Target, bacterial restriction endonuclease subunit S: MTERKKRIADKEKDKLYPYFGATGQVGFIDDYLFDGKYILLGEDAAPFSDKTAQKAYIVSGKIWVNNHAHILESLILSEYLLHSLNSVDYLNYVYGTTRLKLTQENMNKILLPIPPIKEQIKLCQVILNANSFIKSIEASLN

Starting minibinder: QLGEFDESKFVFDNDKDKGVSRAFFGEQLAIPGETPEERKARRKKILEGMRKLMKRKGFSQESIDEIMEALEAN

Predicted complex (target, then binder):
Amino acid sequence: MTERKKRIADKEKDKLYPYFGATGQVGFIDDYLFDGKYILLGEDAAPFSDKTAQKAYIVSGKIWVNNHAHILESLILSEYLLHSLNSVDYLNYVYGTTRLKLTQENMNKILLPIPPIKEQIKLCQVILNANSFIKSIEASLN
Amino acid sequence: QLGEFDESKFVFDNDKDKGVSRAFFGEQLAIPGETPEERKARRKKILEGMRKLMKRKGFSQESIDEIMEALEAN
């Protein structure tokens, strides 16, 4: 068992896996804990006080996650949950002063709407169209 | 417990015929070291719990089938 953990070169012949934290990929590692499609939501070290910053992001495949992110497997359309989570006012749920923390207990108090699937798809499309429009405006200003 | 269906996280819209209005997070937490088979089994149990809850809340079978199809496709 211990020798398997020491033999990074042998695992590199097979695979390295992406490794994630509170706000994104940190690097690669020689093992994985999860295999699926997940939403990672920052626990600490996430920018909860910055309303423009993303607090959640989607990852897929064989991955490792550190102890600074909550790992969610969505029961609803993943993109809808992602956008809903990024719309939450987290200052109602976090505590601390400089390093704000969203505990699992407080995260579980957040209620989000679950509309019918057609409305979930419609909302996701509206958001995608709005983002594309904003990007085209930003590009034209250069 | 992590991964178990918790009915208290669902808030239904009493003013609408077909609404499921609220989401939850506790049942969506991933379990470290869970195999794909274990996750599939757990997800199946959660989805069946949601189907039973919608039936108890008086959703039509057509509405339940539509919602469940969307959840199972995710």
């Amino acid at each position: 068992m211990t020798e398997r953990k020491k033999r990074i070169a042998d695992k590199e012949k097979d695979k390295l896996y992406p490794y994630f934290g509170a706000t994104g990929q940190v690097g690669f590692i020689d093992d994985y804990l999860f295999d699926g499609k997940y939403i990672l939501l920052g626990e600490d070290a996430a920018p909860f006080s910055d309303k423009t910053a993303q607090k959640a992001y989607i990852v897929s495949g064989k991955i490792w996650v550190n102890n600074h992110a909550h790992i969610l497997e969505s029961l609803i359309l993943s993109e809808y949950l992602l956008h809903s989570l990024n719309s939450v006012d987290y200052l109602n749920y976090v505590y601390g002063t400089t390093r704000l923390k969203l505990t699992q207990e407080n995260m579980n108090k957040i209620l989000l709407p679950i509309p019918p699937i057609k409305e979930q798809i419609k909302l996701c499309q509206v958001i995608l169209n709005a983002n594309s429009f904003i990007k085209s405006i930003e590009a034209s200003l250069n | 417990q992590l991964g178990e269906f918790d009915e208290s996280k669902f808030v239904f819209d009493n003013d609408k015929d077909k609404g499921v209005s609220r989401a939850f997070f506790g049942e969506q937490l991933a379990i470290p070291g869970e195999t794909p088979e274990e996750r599939k089994a757990r997800r199946k149990k959660i989805l069946e719990g949601m189907r039973k809850l919608m039936k108890r809340k008086g959703f039509s079978q057509e509405s339940i089938d539509e919602i469940m199809e969307a959840l199972e496709a995710n």

All structures and binding outcomes here were predicted from modeled complexes, not measured.

## Trial 1

Provided K9→Q, E27→R and R43→H were present, the binder's hold on the target was predicted to tighten. The starting design had no reliable pose. Now loop residue R27 hydrogen-bonded to the backbone of target M107 and I110, while H43, in the first helix, hydrogen-bonded to target E73 and lay against L75. Q9 made no lasting contact. No single change could be credited, and all three entered the incumbent.

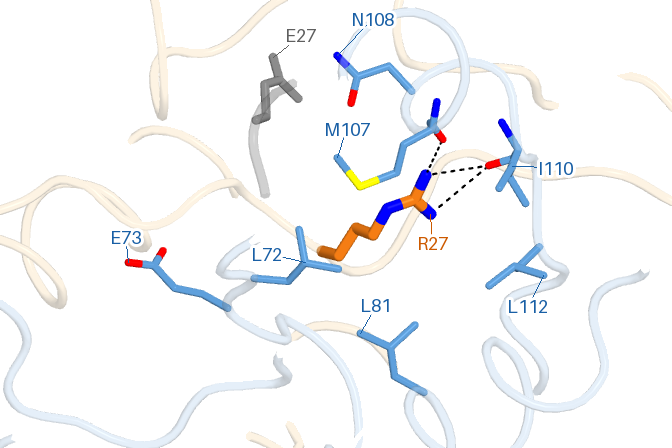
E27→R near target M107 and I110, with the old binder overlaid on the new pose (old side chain gray, new orange, target residues blue). These views use one predicted model apiece and draw its polar contacts as dashes; a bond that most other predictions lack is treated as absent in the text.

## Trial 2

In the model, G26→K, R27→H and A30→N rendered the binder far less sticky, with no dependable pose. In the incumbent's loop, G26 and A30 had formed backbone hydrogen bonds with target L75 and I71, and R27 had reached the target backbone. Any of these could have been disturbed. The incumbent stayed.

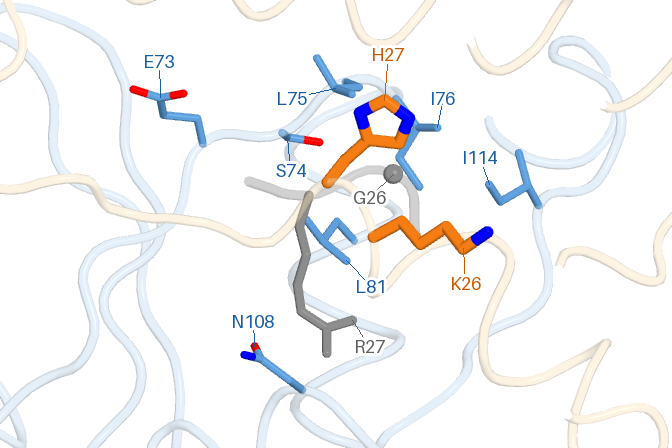
R27→H and G26→K overlaid on the earlier pose, near target E73, L75 and N108.

## Trial 3

F25→Y, A30→R and E69→G left the predicted hold looser than the incumbent's, and were dropped. The pose shifted. Y25, on the second strand, gained packing against target I76, L81, L85 and L112, but R30 traded alanine's seat by target F34, Y38 and I71 for V65, N66 and A69. G69 lost contact with target I117. Arginine may have been too large for that seat.

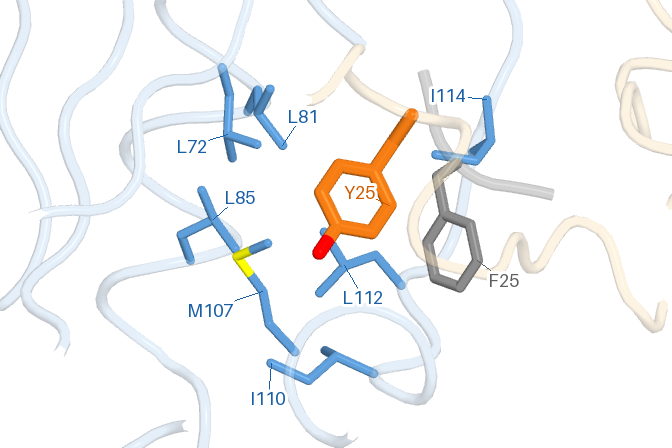
F25→Y among target L81, L85 and L112.

## Trial 4

With R42→Q, the hold was predicted to loosen greatly, so the incumbent remained. R42, in the first helix, had formed a salt bridge with target E73; with neutral glutamine, the binder found no reliable pose. This lone change suggested that the charge pair helped anchor the complex.

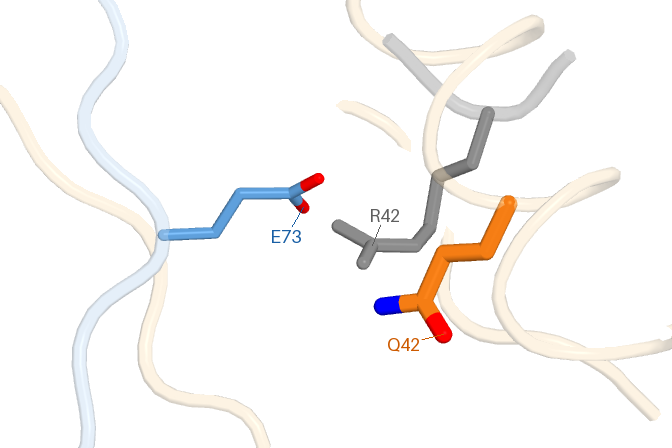
R42→Q beside target E73.

## Trial 5

A30→K, I31→E and E66→Q made the modeled binder far less sticky and were discarded. No credible pose emerged. Lysine may have crowded the aromatic seat of A30, and glutamate replaced an isoleucine that had grazed target F34 and acidic E73. The second helix's E66, formerly against target P116, could also have mattered.

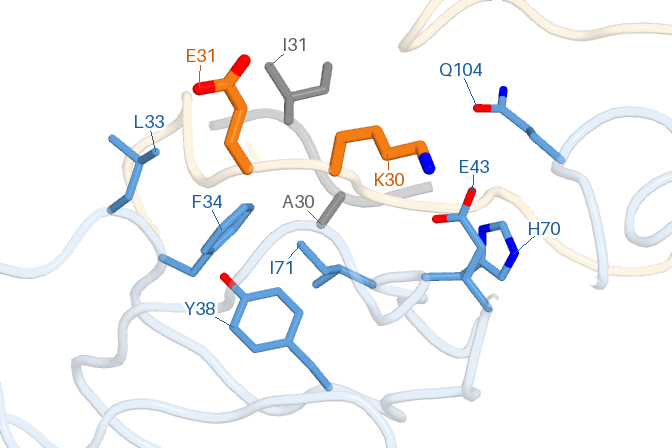
A30→K and I31→E overlaid on the earlier pose, near target F34, Y38 and I71.

## Trial 6

Q28→H, A30→P and A70→I left the computed hold looser, without a trustworthy pose, and the incumbent stood. Proline lacks an amide hydrogen, so it may have broken A30's backbone bond to target I71. However, Q28 had paired with target E73's backbone and A70 had rested on target P116, so the cause remained unresolved.

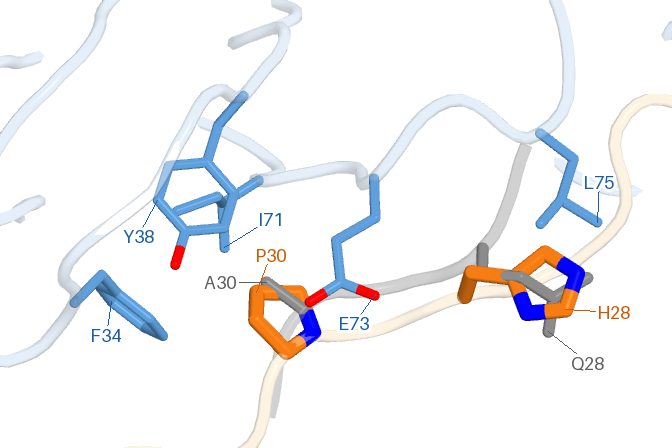
A30→P and Q28→H near target F34, I71 and E73.

## Trial 7

Once Q28→Y and R39→M were in place, the hold was predicted to loosen, and neither was kept. Y28 retained the backbone pairing with target E73 and added a hydrogen bond to it. M39, in the first helix, merely packed against target Y38, where arginine had hydrogen-bonded to Y38 and the D35 backbone. Those losses plausibly outweighed the gain, though binder H43, E69 and N74 also shed contacts.

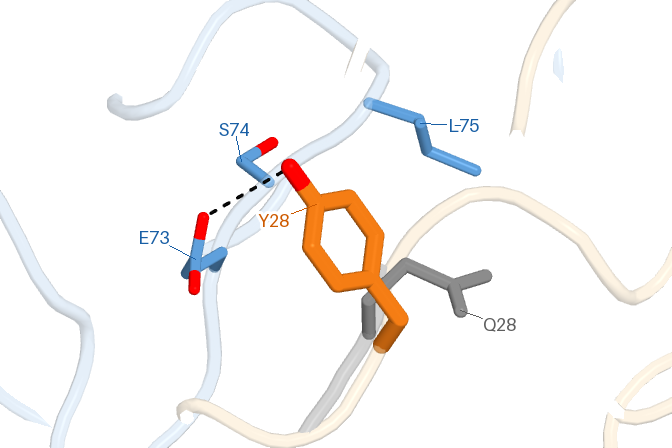
Q28→Y beside target E73, S74 and L75.

## Trial 8

In the prediction, G26→R rendered the binder far stickier, and it joined the incumbent. Glycine's backbone bond to target L75 gave way to an arginine that hydrogen-bonded to target N108's backbone and lay along N108 and L111. Binder A23 gained backbone pairing with target I114, and binder F24 met target L112. The long side chain apparently helped seat the neighboring strand. Lysine here had come with other changes in trial 2, so its own effect was unknown.

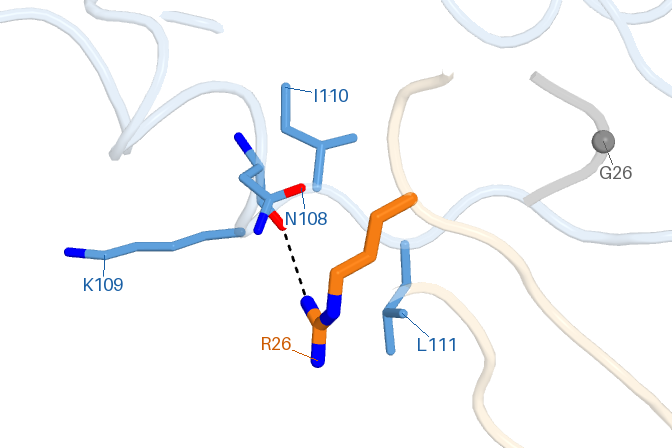
G26→R near target N108 and L111, with the old binder overlaid on the new pose.

## Trial 9

R39→V left the predicted hold far looser than the incumbent's and was rejected. Arginine had lain against target E73, which valine only brushed. Together with the methionine in trial 7, this suggested a need for reach and positive charge near that glutamate.

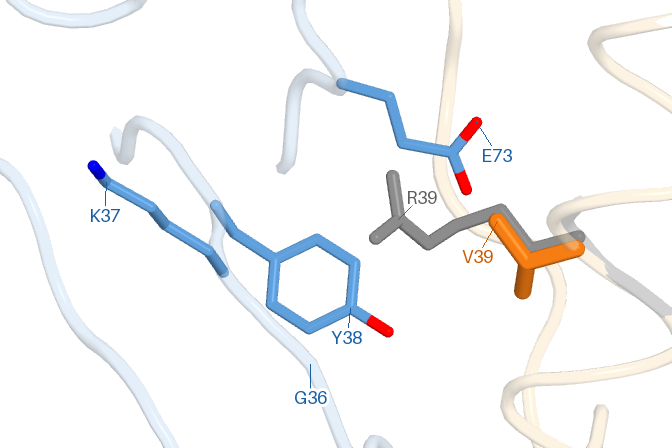
R39→V near target Y38 and E73.

## Trial 10

Provided F12→L and R27→L were present, the hold was expected to tighten, and both entered the incumbent. Position 12, on the first strand, had no steady target contact before or after. R27 had touched target M107 and hydrogen-bonded to N108, whereas leucine nestled among target L72, L85 and M107. Filling this hydrophobic pocket was the likelier explanation, although it was not tested alone.

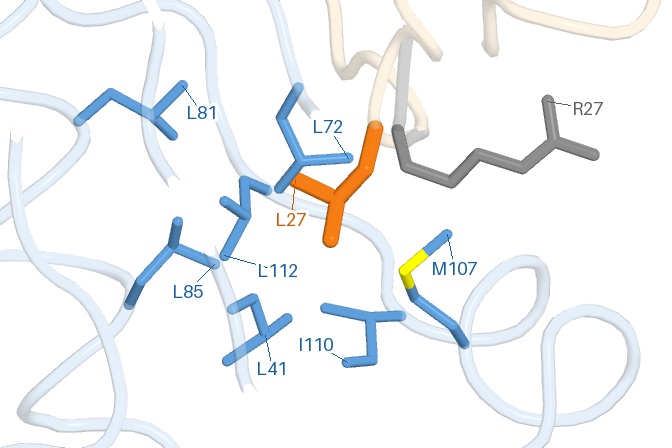
R27→L among target L72, L85 and M107.

## Trial 11

F10→Y, H43→R and K57→N rendered the modeled binder about as sticky as before, so the incumbent stayed. Y10 rested on target L75 just as phenylalanine had, and position 57 remained off the interface. R43 swapped histidine's hydrogen bond to target E73 for bonds to the S74 and L75 backbone, apparently an even trade.

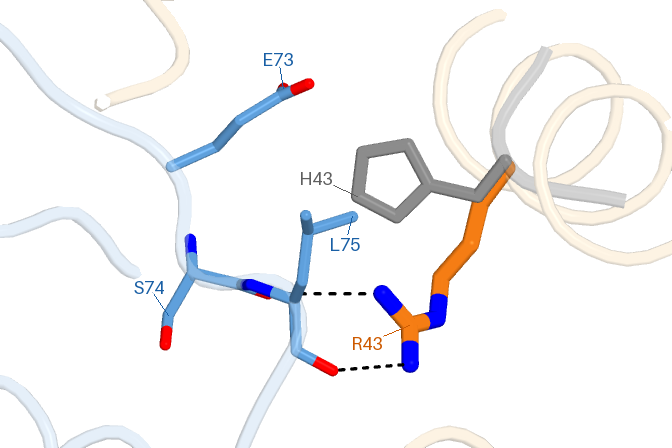
H43→R near target E73, S74 and L75.

## Trial 12

H43→L left the computed hold much as it was and was not adopted. Leucine still packed against target E73 but lost the hydrogen bond to it and the contact with target L75. Histidine's bond therefore seemed dispensable.

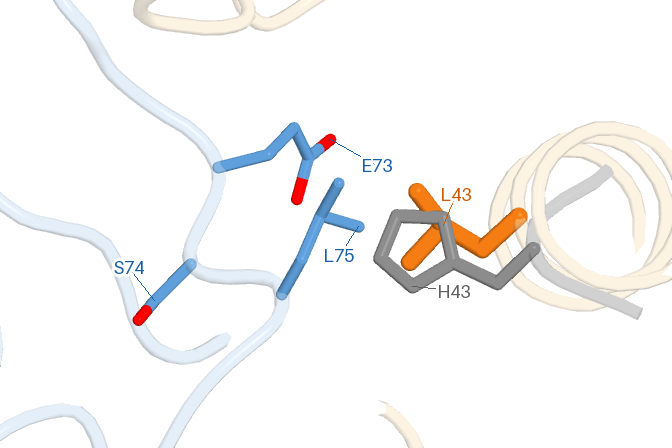
H43→L near target E73 and L75.

## Trial 13

With H43→R alone, the hold was predicted to stay about level, and the incumbent kept histidine. Arginine left target E73 but still touched L75 and hydrogen-bonded to its backbone. Since this restored the starting residue, the gain in trial 1 may have owed little to position 43, though the surrounding design had since changed.

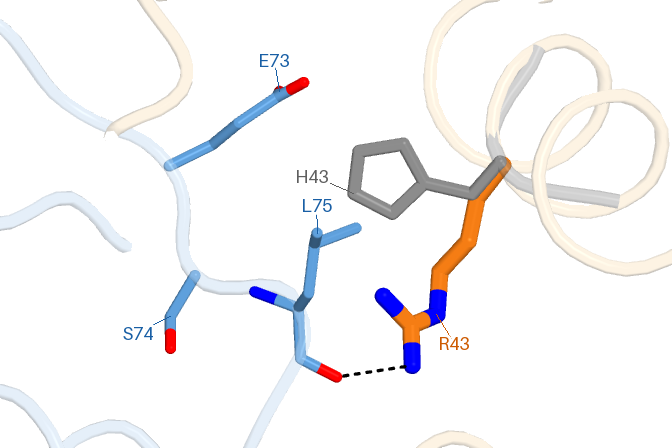
H43→R beside target S74 and L75.

## Trial 14

In the model, F24→L, L27→I and R42→N made the binder far less sticky, and all were dropped. No reliable pose remained. Losing R42's salt bridge to target E73 could have sufficed, as in trial 4. The effects of shrinking F24, over target L111 to P113, and reshaping L27 in its pocket could not be separated.

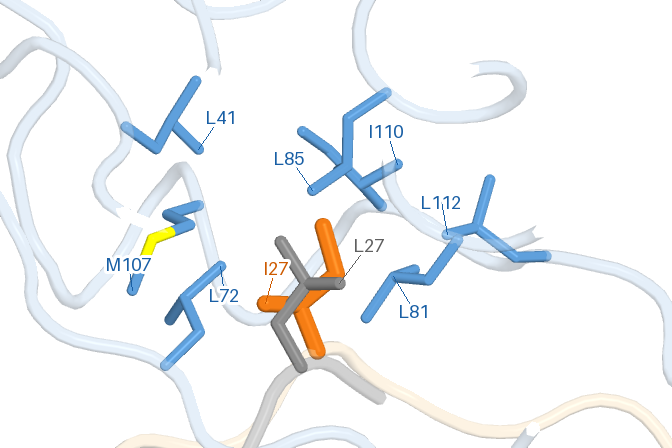
L27→I near target L72, L85 and M107.

## Trial 15

G58→D left the predicted hold essentially unchanged, and the incumbent stood. This loop position made no lasting target contact as either residue, so the added charge probably faced solvent.

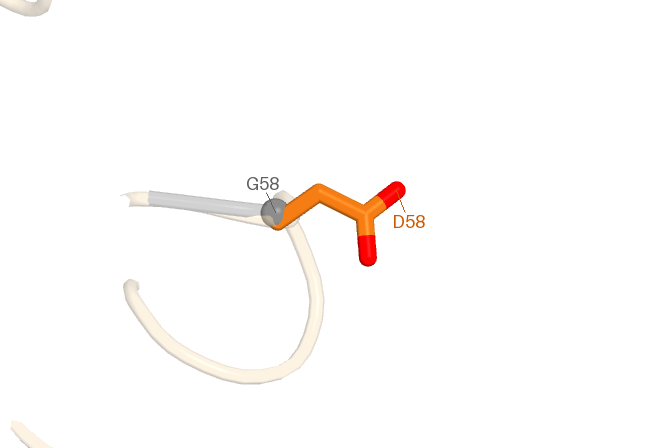
G58→D, with no target residue close enough to be drawn.

## Trial 16

Given F24→Q and H43→Q, the hold was predicted to remain about the same, and neither was retained. Q24 covered target L111, L112 and P113 as phenylalanine had, suggesting that no aromatic ring was required. Q43 gave up target E73 but stayed against L75, in keeping with that position's tolerance.

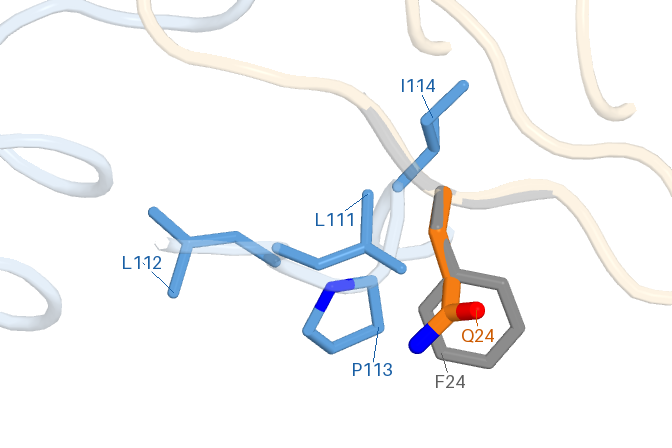
F24→Q over target L111, L112 and P113.

## Trial 17

L29→P rendered the modeled binder neither more nor less sticky, so the incumbent remained. Leucine had packed against target Q104 and M107, while proline only skimmed target I71, L72, E73 and Q104. That packing apparently mattered little, or proline's rigidity compensated in the loop.

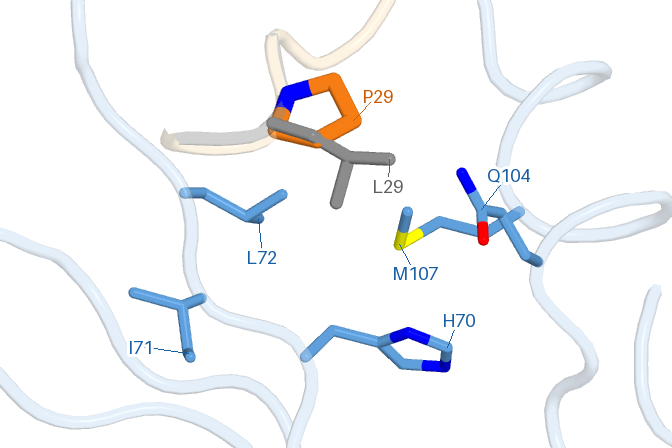
L29→P near target L72, Q104 and M107.

## Trial 18

P32→R and A73→Q left the computed hold near the incumbent's and were not carried forward. Loop residue R32 kept proline's contacts with target L33 and F34. Binder Q73, in the second helix, kept alanine's contacts with target L77 and I117, adding I76 and a backbone bond to L75. Both sites seemed to have room for longer side chains.

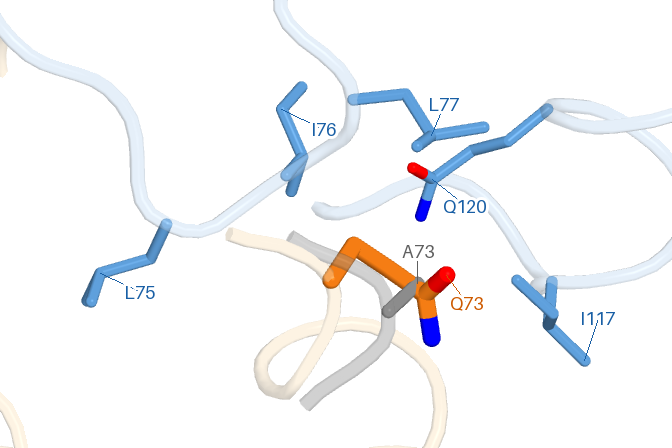
A73→Q near target I76, L77 and I117.

## Trial 19

With F24→Y and L71→Q, the hold was predicted to loosen, and the incumbent was kept. Y24 touched the same target residues as phenylalanine. Binder Q71 left target I114, where leucine had packed, for L75 and I76, and binder F25 lost target L81. A polar group in this hydrophobic cluster was the likelier cause, though it was not isolated.

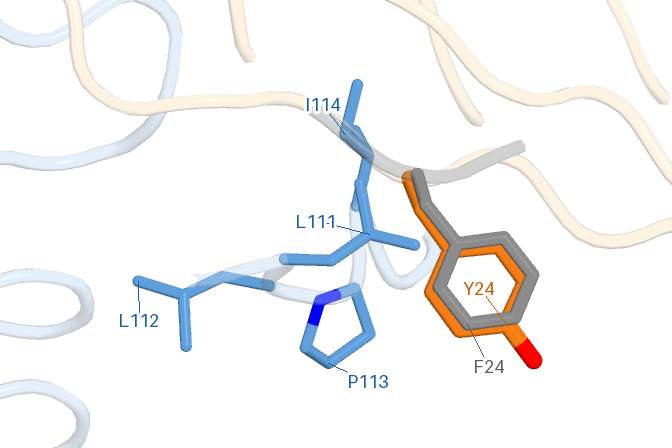
F24→Y over target L111, L112 and P113.

## The final design

The best design came from trial 10 and carried K9→Q, F12→L, G26→R, E27→L and R43→H. It had a confidently modeled interface and was predicted to bind far better than the start.

Final sequence: QLGEFDESQFVLDNDKDKGVSRAFFRLQLAIPGETPEERKARHKKILEGMRKLMKRKGFSQESIDEIMEALEAN

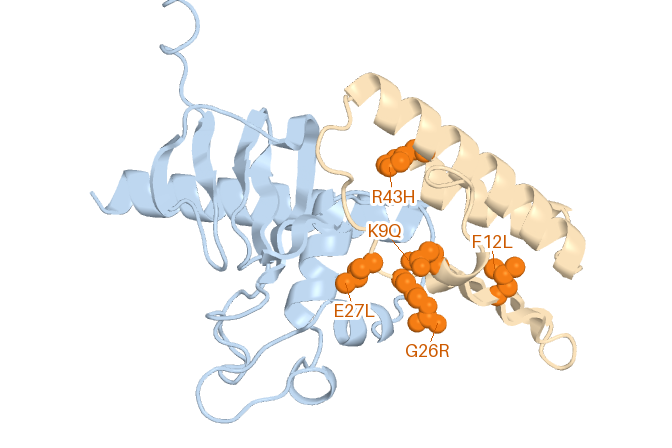
The final complex, with the target pale blue, the binder pale orange and side chains that differ from the start as orange spheres.

## What the predictions favored

The predictions favored an extended binder segment whose backbone paired with the target's: A23 with target I114, F25 with L112, Q28 with E73 and A30 with I71. Along it, they favored arginine at binder position 26, reaching target N108 and L111, and probably leucine at 27, in the pocket of target L72, L85 and M107. Binder F25 and L71 supplied hydrophobic packing around target I114. In the first helix, arginines at 39 and 42 suited the surface around target E73.

The clearest changes to avoid were those removing either helix arginine. Replacing A30 or making position 71 polar also looked unfavorable, though only in combination with other changes. Binder positions 29, 43 and 58 tolerated the single changes tried, and 10, 24, 32, 57 and 73 appeared permissive within combinations.